# Side-chain replacements in a minibinder against molybdopterin adenylyltransferase

The target is molybdopterin adenylyltransferase from Bacillota.

Target sequence: MKAAIFTLNTGLYKAKKDSAAATALKRMLEQVGFEVKASGVLPEDKKVALAVLKRLADTGAVELILTTGATGIRKRDCAPDVVIEVSERLLPGIPEAIRAYNIRYSKKAILDRSAAGIRNHTLMVNLPEGAKSAKESLEYILPELVHVVEMLSL

Starting binder sequence: GEDPLLEYARKLLKAAKKGDEEAKSDLLIVAKAYKKLNNDPDDPEVDFDEFKAFARNLAKKFGDEQVSDDELKDIYDEAKAQQ

The two are predicted to dock like this:
Amino acid sequence: MKAAIFTLNTGLYKAKKDSAAATALKRMLEQVGFEVKASGVLPEDKKVALAVLKRLADTGAVELILTTGATGIRKRDCAPDVVIEVSERLLPGIPEAIRAYNIRYSKKAILDRSAAGIRNHTLMVNLPEGAKSAKESLEYILPELVHVVEMLSL
Amino acid sequence: GEDPLLEYARKLLKAAKKGDEEAKSDLLIVAKAYKKLNNDPDDPEVDFDEFKAFARNLAKKFGDEQVSDDELKDIYDEAKAQQ
Repeated sequence: MKAAIFTLNTGLYKAKKDSAAATALKRMLEQVGFEVKASGVLPEDKKVALAVLKRLADTGAVELILTTGATGIRKRDCAPDVVIEVSERLLPGIPEAIRAYNIRYSKKAILDRSAAGIRNHTLMVNLPEGAKSAKESLEYILPELVHVVEMLSL
Repeated sequence: GEDPLLEYARKLLKAAKKGDEEAKSDLLIVAKAYKKLNNDPDDPEVDFDEFKAFARNLAKKFGDEQVSDDELKDIYDEAKAQQ
């Protein structure tokens, strides 16, 4: 099973800083048998993110793409809009489960616009900003993501 | 590590040289985003001289062989045609 992980954060990108969220997510995916083929910080640019995700899905480079950050209500929060546009079909139950889990700890989860969807044989999932929130959200749904990736390989 | 956007652009340039039409368009998208972030957010358009400078600096950064002006012009013109 192959994966990619992108943190969408213009400030971290310009500062040339690593993403603590991407590092934590990479370790979690490796523990369940994923090979992380690509990982890094991208700017909050919708066209760039569209191009990156679409190409990975269309070339079959990975079966799973995780993004973190840029899932809020700001104009530059493009991660949900990217997944919605790239996907051939949405999996609304995945982000619903994440929000339902996170609202137990903060009502600000209502403001999260995360999406999940499939293009060709690739599952794409938005996760919230921040290493703790991204890690806890992934931990909650990870068994089901593995199941989807296995089903897409049949 | 490296700059992930520029690492992606490097892969796009290699694919574009092999005739990948989508990679040509995507390379111009990345060049525009890079200009916007680093130079002038009010002028996002990239002309051929700017595109050439981007590609030359990209090859230099990674120690790759420089791409000829003729190849870069063909890539640029095809990318523009897809807009």

All structures and binding effects described here are predicted by computation, and none has been measured.

Mutant 1. Changing binder Asp20 to Val, in a loop, leaves the score about level with the starting design. Asp20 forms a salt bridge with target Arg55, whereas the uncharged valine finds no lasting partner. An unfavorable approach between binder Glu22 and target Asp58 also disappears, which may offset the loss. The start remains the running best.

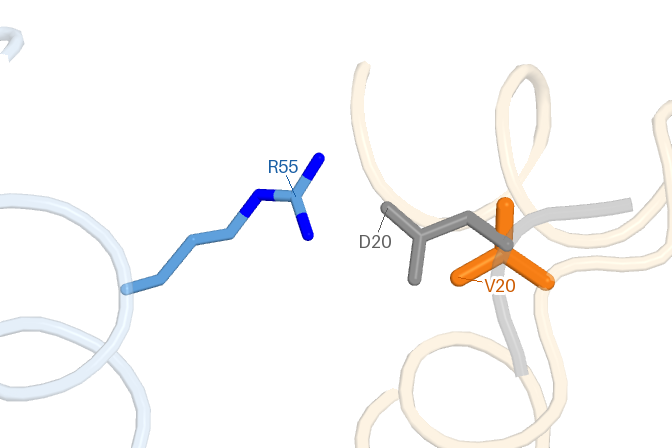
Binder Asp20 to Val beside target Arg55, with the old side chain in gray, the new one in orange and the target in blue. Dashes in these pictures mark polar contacts in a single prediction; the text counts only contacts that most of the models share.

Mutant 2. Ala23 to Tyr, in the binder's second helix, is predicted to destabilize the complex. Alanine only grazes target Arg55, while tyrosine lies against it and forms a hydrogen bond. However, binder Leu12 and Asp20 both lose their hold on that arginine, suggesting that the large ring displaces existing partners. Ala23 stays.

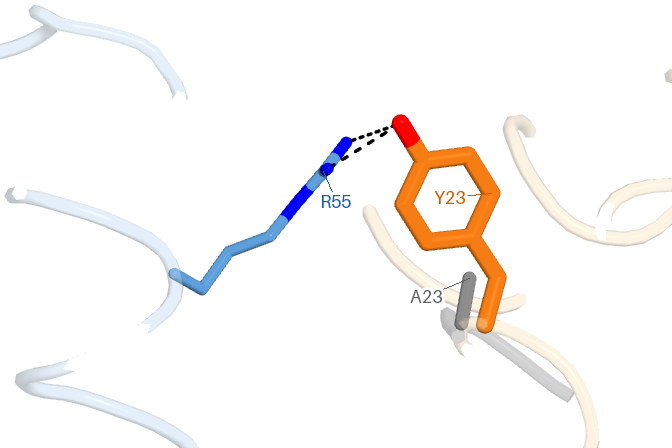
Binder Ala23 to Tyr, with target Arg55.

Mutant 3. The binder takes Asp3 to Leu, Leu5 to Tyr, Asp20 to Asn and Ile29 to Asn together, and scores far below the running best. The original residues reach target Tyr13, Pro43, Lys47, Val48 and Arg55. The mutant cannot be placed reliably on the target, so its contacts are unknown and no single replacement can be blamed. None is kept.

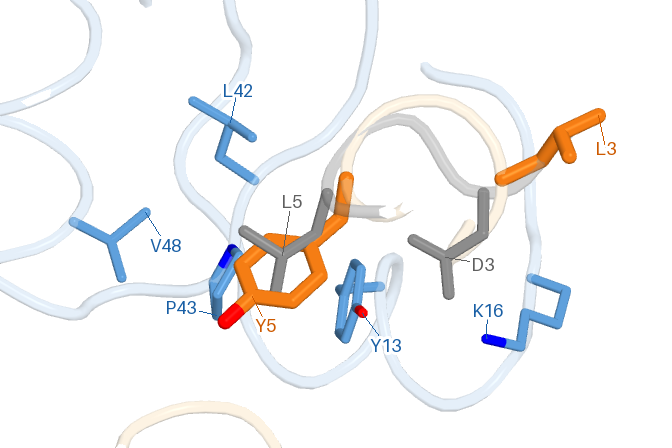
Binder Leu5 to Tyr and Asp3 to Leu, overlaid on the earlier design's pose, with target Tyr13, Lys16, Leu42, Pro43 and Val48.

Mutant 4. For Leu37 to Phe, in the binder's second helix, the predicted effect is strongly positive. Leucine touches target Tyr13, Lys14 and Pro43, and phenylalanine keeps these while extending to Thr10 and Asp45. Next door, binder Asn38 gains hydrogen bonds to target Tyr13 and Lys16. The broader ring probably covers this patch more fully and helps position its neighbor. This mutant becomes the running best.

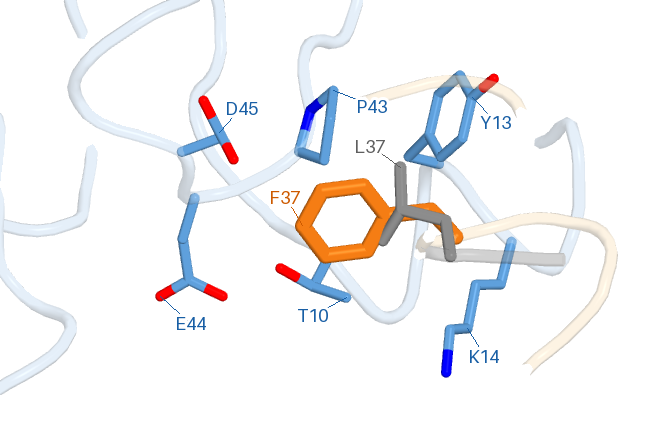
Binder Leu37 to Phe among target Thr10, Tyr13, Lys14, Pro43, Glu44 and Asp45.

Mutant 5. Lys11 to Glu, in the binder's first helix, has an essentially neutral predicted effect. Neither side chain engages the target steadily, which may explain why reversing the charge matters so little here. Binder Tyr8 picks up a contact with target Arg55 without evident benefit, and Lys11 stays.

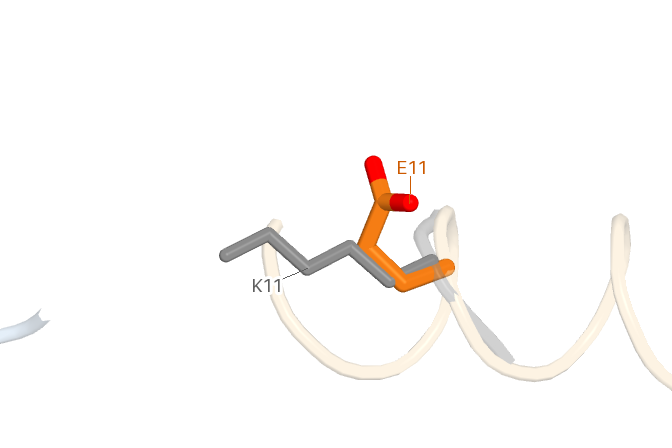
Binder Lys11 to Glu, with no target residue near enough to draw.

Mutant 6. With Asp70 to Glu, in its fourth helix, the binder scores about the same as the running best. The replacement lengthens the side chain while preserving its charge, and neither version makes a lasting contact with the target. It is not carried forward.

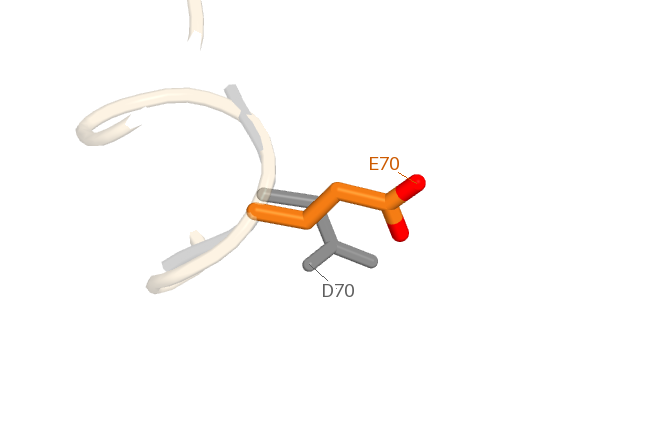
Binder Asp70 to Glu, with no target residue within drawing range.

Mutant 7. Asp26 to Leu, in the binder's second helix, is inferior by the score. Aspartate rests against target Ala51, and leucine reaches Arg55 as well. Elsewhere the contacts shift: some form along the binder's first helix, but binder Ile29 leaves target Val48 and binder Phe37 leaves target Lys14. The bulkier, nonpolar side chain may alter how the second helix sits. Asp26 is retained.

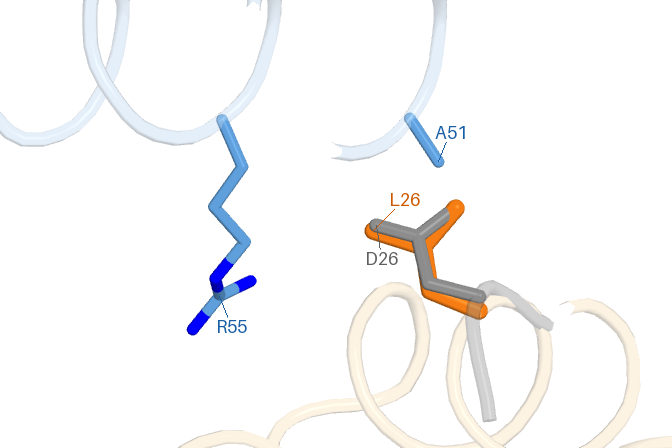
Binder Asp26 to Leu, with target Ala51 and Arg55.

Mutant 8. Tyr8 to Phe, in the binder's first helix, is predicted to stabilize the complex. In the running best, tyrosine touches only target Val52, whereas phenylalanine lies across Ala51, Val52 and Arg55. Binder Leu5 also gains target Leu42 and Val48. Removing the hydroxyl, which is costly to bury without a partner, plausibly lets the ring settle against this largely nonpolar stretch of helix. Phe8 joins Phe37 in the running best.

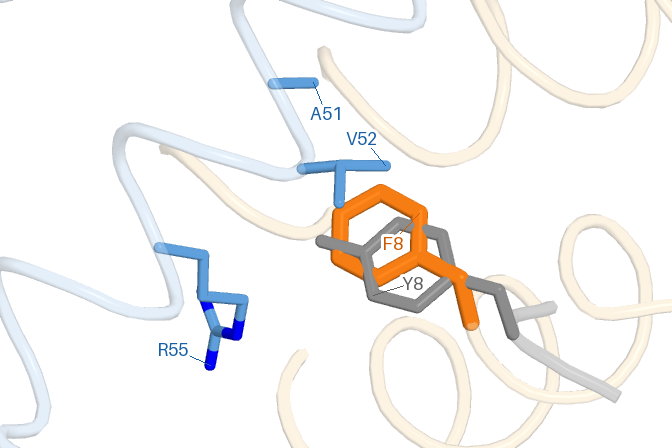
Binder Tyr8 to Phe beside target Ala51, Val52 and Arg55.

Mutant 9. Combining binder Asp3 to Leu, Leu5 to Met, Asp20 to Asn and Ile29 to Ala has a negative predicted effect. Leu3 gives up aspartate's polar links to target Tyr13 and Lys16, and Asn20 cannot form the salt bridge to target Arg55. Ala29 scarcely reaches target Lys47 and Val48, which isoleucine covers, while Met5 trades target Leu42 for Pro43. Any of these could contribute, and the set is dropped.

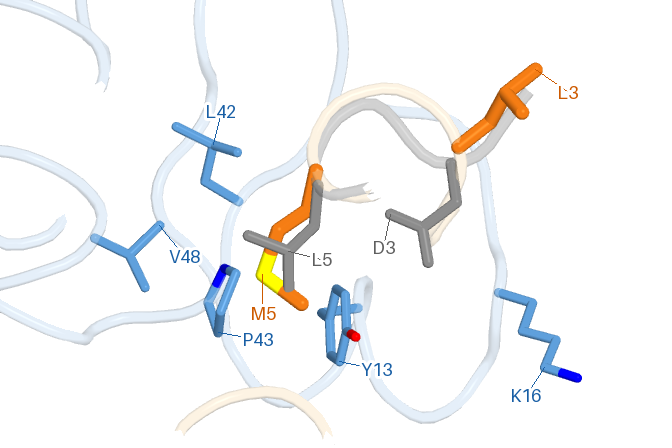
Binder Leu5 to Met and Asp3 to Leu, with target Tyr13, Lys16, Leu42, Pro43 and Val48.

Mutant 10. Asn38 to Phe, in the binder's second helix, scores on a par with the running best. Hydrogen bonds to target Tyr13 and Lys16 give way to ring packing against Tyr13 and Lys14, while binder Phe37 loses touch with Tyr13. This looks like an even trade, perhaps with the adjacent rings competing for one surface. Asn38 stays.

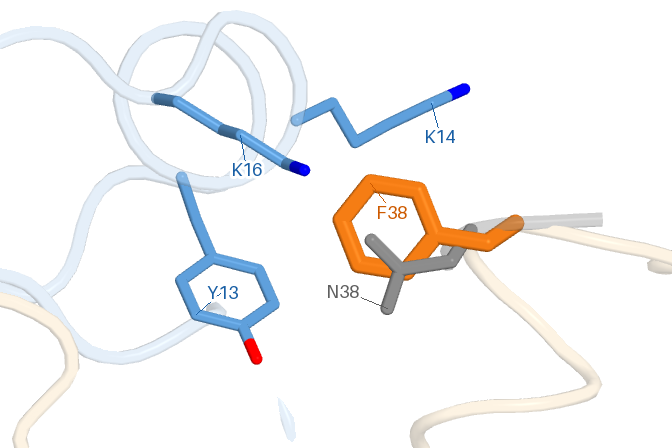
Binder Asn38 to Phe, with target Tyr13, Lys14 and Lys16.

Mutant 11. Binder Lys11 to Glu, now in the presence of Phe8, makes no appreciable difference to the score. As before, neither lysine nor glutamate has a steady partner on the target, and the running best is unchanged.

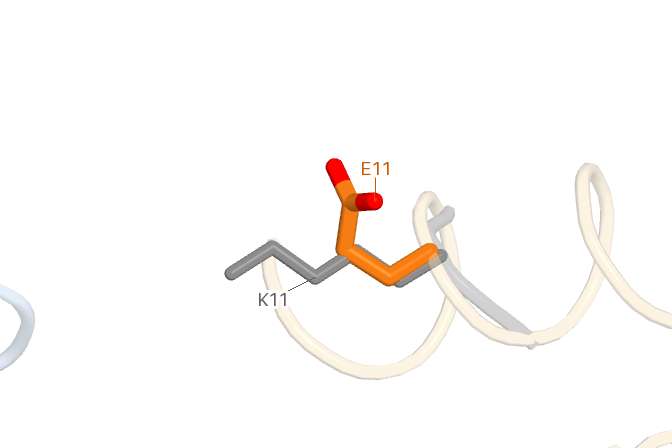
Binder Lys11 to Glu, with no target residue close enough to show.

Mutant 12. Asp3 to Phe, in the binder's opening loop, is predicted to leave the complex about as stable as before. Aspartate forms a hydrogen bond with target Tyr13 and a salt bridge with Lys16, while phenylalanine holds neither. Binder Asn38 also loses its bond to Lys16. These polar links may add little because water competes for the same groups. Asp3 is retained.

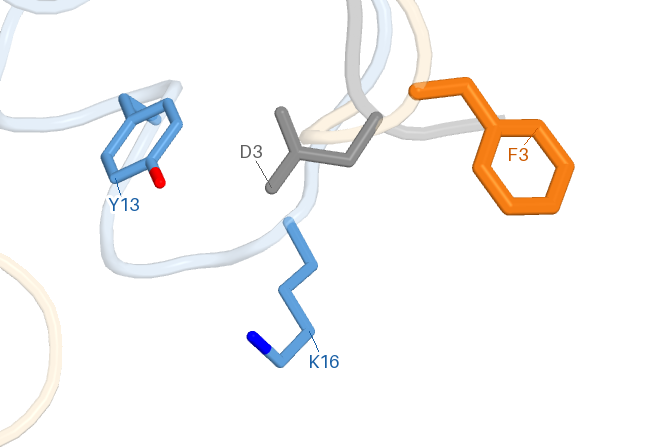
Binder Asp3 to Phe, with target Tyr13 and Lys16.

Mutant 13. Together, binder Leu5 to Met, Ala23 to Val, Asn38 to Asp and Asp40 to Gln are far inferior by the score. Met5 again exchanges target Leu42 for Pro43, Val23 leans on target Arg55, and position 40 stays out of contact. Asp38 loses asparagine's bonds to target Tyr13 and Lys16. Salt bridges from binder Asp3 to target Lys16 and from binder Glu22 to target Lys54 also vanish. The losses may be cumulative, but no cause is isolated and nothing is kept.

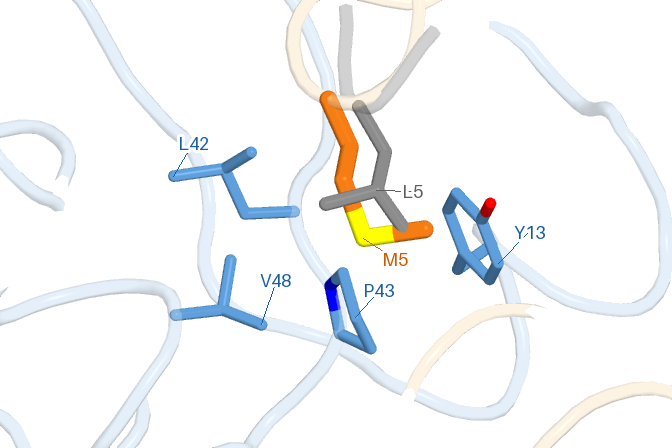
Binder Leu5 to Met among target Tyr13, Leu42, Pro43 and Val48.

Mutant 14. Leu5 to Trp, in the binder's first helix, is predicted to destabilize the complex severely. Tryptophan retains leucine's contacts with target Tyr13, Leu42 and Val48, adding Pro43 and a hydrogen bond to Tyr13. Yet binder Asp3, Ile29 and Phe37 lose target Lys16, Val48 and Lys14, respectively. The indole is probably too large for this site and pushes the surrounding interface apart. Leu5 stays.

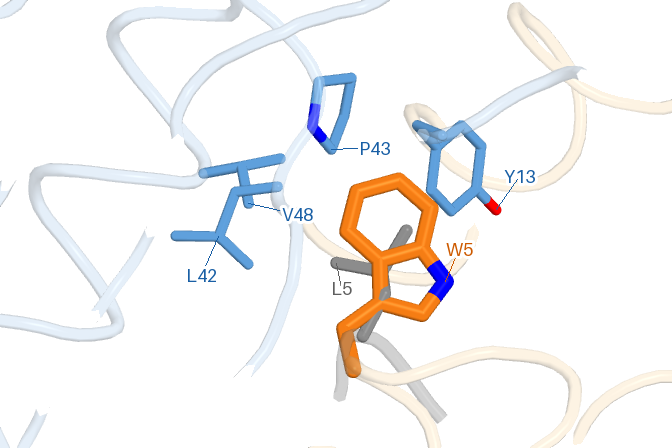
Binder Leu5 to Trp, with target Tyr13, Leu42, Pro43 and Val48.

Mutant 15. For binder Phe8 to Arg, the predicted effect is strongly negative. Where the ring spans target Ala51, Val52 and Arg55, arginine touches only Val52. A flexible, charged side chain likely covers this surface poorly and may be repelled by target Arg55. As with tyrosine, the more polar option does worse here, so Phe8 remains.

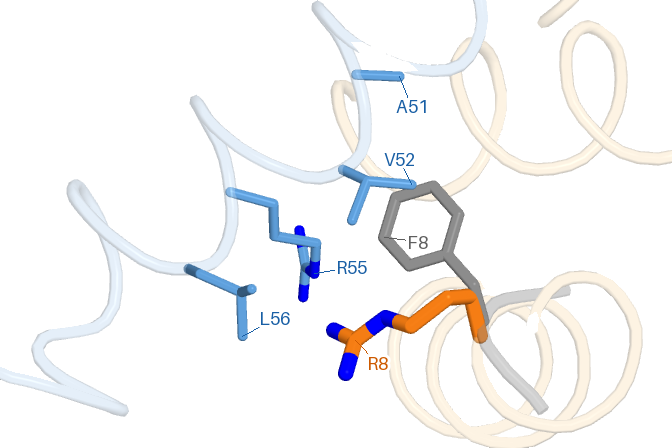
Binder Phe8 to Arg beside target Ala51, Val52, Arg55 and Leu56.

Mutant 16. Binder Asp3 to Val roughly ties with the running best. Like phenylalanine at this position, valine gives up target Tyr13 and Lys16, and binder Asn38 loses its bond to Lys16. Similar results from such different shapes suggest that this loop position contributes little. The replacement is not adopted.

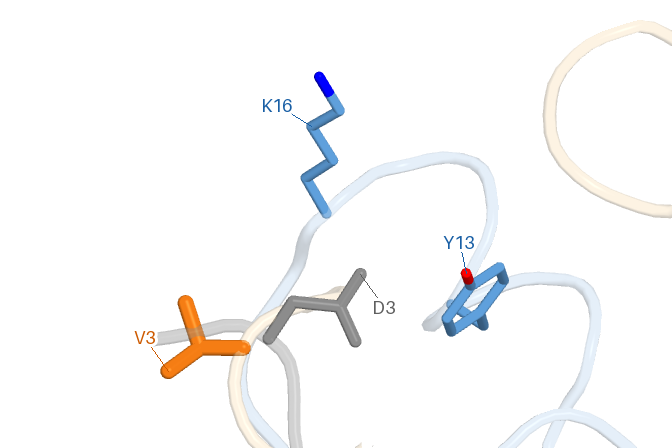
Binder Asp3 to Val, with target Tyr13 and Lys16.

Mutant 17. The binder takes Lys11 to Glu, Leu12 to Val, Phe37 to Leu and Asn38 to Phe, and scores above the running best. Glu11 now forms a salt bridge with target Arg55, which the smaller Val12 still touches. Leu37 gives up target Thr10 and Asp45, but keeps Tyr13, Lys14 and Pro43 and adds a backbone hydrogen bond to Lys14. Phe38 replaces asparagine's hydrogen bonds with packing against target Tyr13 and Lys14. Glu11 and Phe38 are each neutral alone, and Leu37 is much inferior to Phe37 in an earlier background, so context appears to matter. Perhaps valine makes room for Glu11 and leucine for Phe38, though neither pairing is tested separately. All four replacements enter the running best.

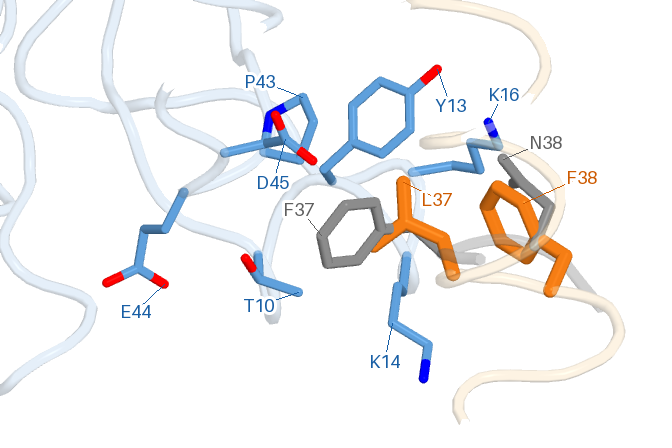
Binder Phe37 to Leu and Asn38 to Phe, with target Thr10, Tyr13, Lys14, Lys16, Pro43, Glu44 and Asp45.

Mutant 18. Binder Leu5 to Tyr, Val12 to Phe, Asp20 to Leu and Asp26 to Arg are jointly predicted to destabilize the complex greatly. No dependable bound arrangement emerges, so contacts cannot explain the result. Crowding at position 5 is one possibility, and added bulk and lost negative charge near target Arg55 are others. The set is discarded.

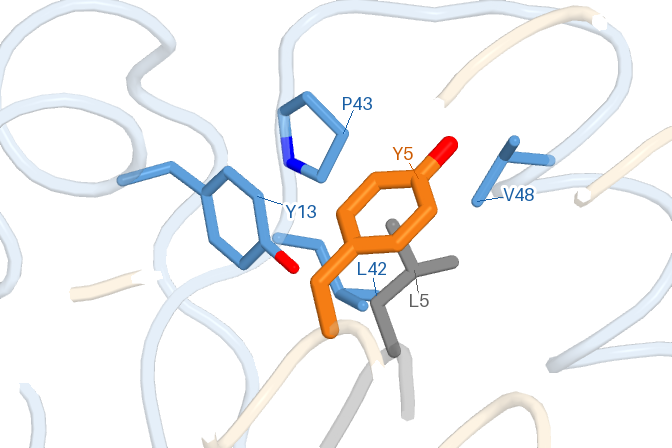
Binder Leu5 to Tyr, overlaid on the earlier design's pose, with target Tyr13, Leu42, Pro43 and Val48.

Mutant 19. Glu78 to Val, in the binder's fourth helix, is about neutral by the score. Neither residue has a lasting contact with the target, as with position 70 on the same helix. Glu78 stays.

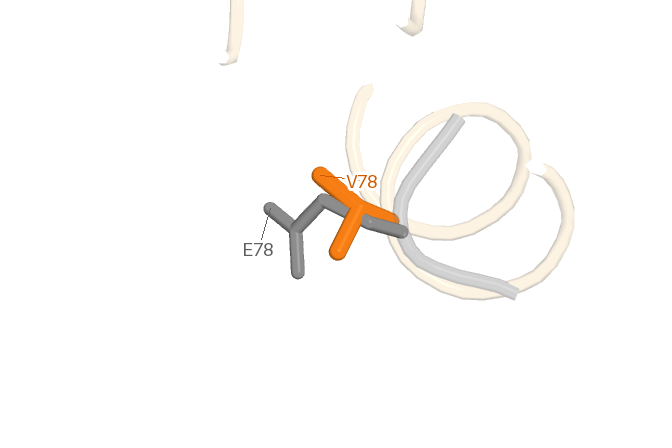
Binder Glu78 to Val, with no target residue near enough to appear.

The best design overall is mutant 17, which scores far above the start and has a confidently predicted interface. It differs from the starting binder by Tyr8 to Phe, Lys11 to Glu, Leu12 to Val and Asn38 to Phe.

Final binder sequence: GEDPLLEFAREVLKAAKKGDEEAKSDLLIVAKAYKKLFNDPDDPEVDFDEFKAFARNLAKKFGDEQVSDDELKDIYDEAKAQQ

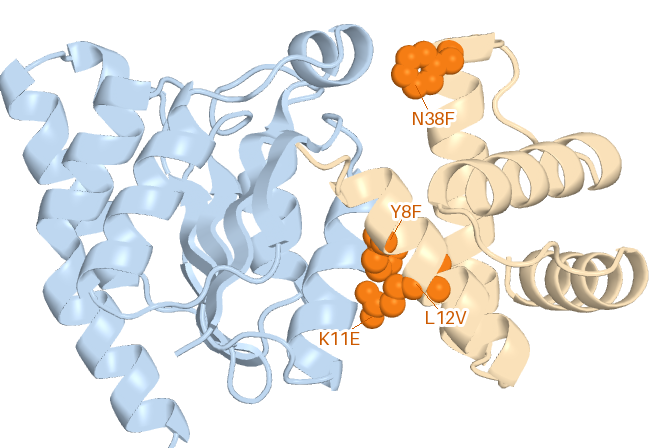
The whole final complex, with the target in pale blue, the binder in pale orange and side chains that differ from the start as orange spheres.

Against this target, the predictions favor well-fitted nonpolar side chains on the binder's first two helices. Binder Leu5 suits the site formed by target Tyr13, Leu42, Pro43 and Val48, and binder Phe8 suits target Ala51, Val52 and Arg55. Binder Ile29 covers target Lys47 and Val48, although it is never varied alone. Near target Tyr13 and Lys14, the favored designs carry one phenylalanine at binder position 37 or 38, with no predicted gain from having both.

Around this core, the best-scoring design sets acidic residues against the target's basic ones: binder Glu11 and Asp20 meet target Arg55, with the compact binder Val12 alongside, and binder Glu22 meets target Lys54. Binder positions 3, 70 and 78 tolerate the single replacements tried. The predictions argue against tryptophan at binder position 5, polar or charged groups at 8, tyrosine at 23 and leucine at 26. A larger side chain that gains contacts of its own can still be disfavored when its neighbors lose theirs.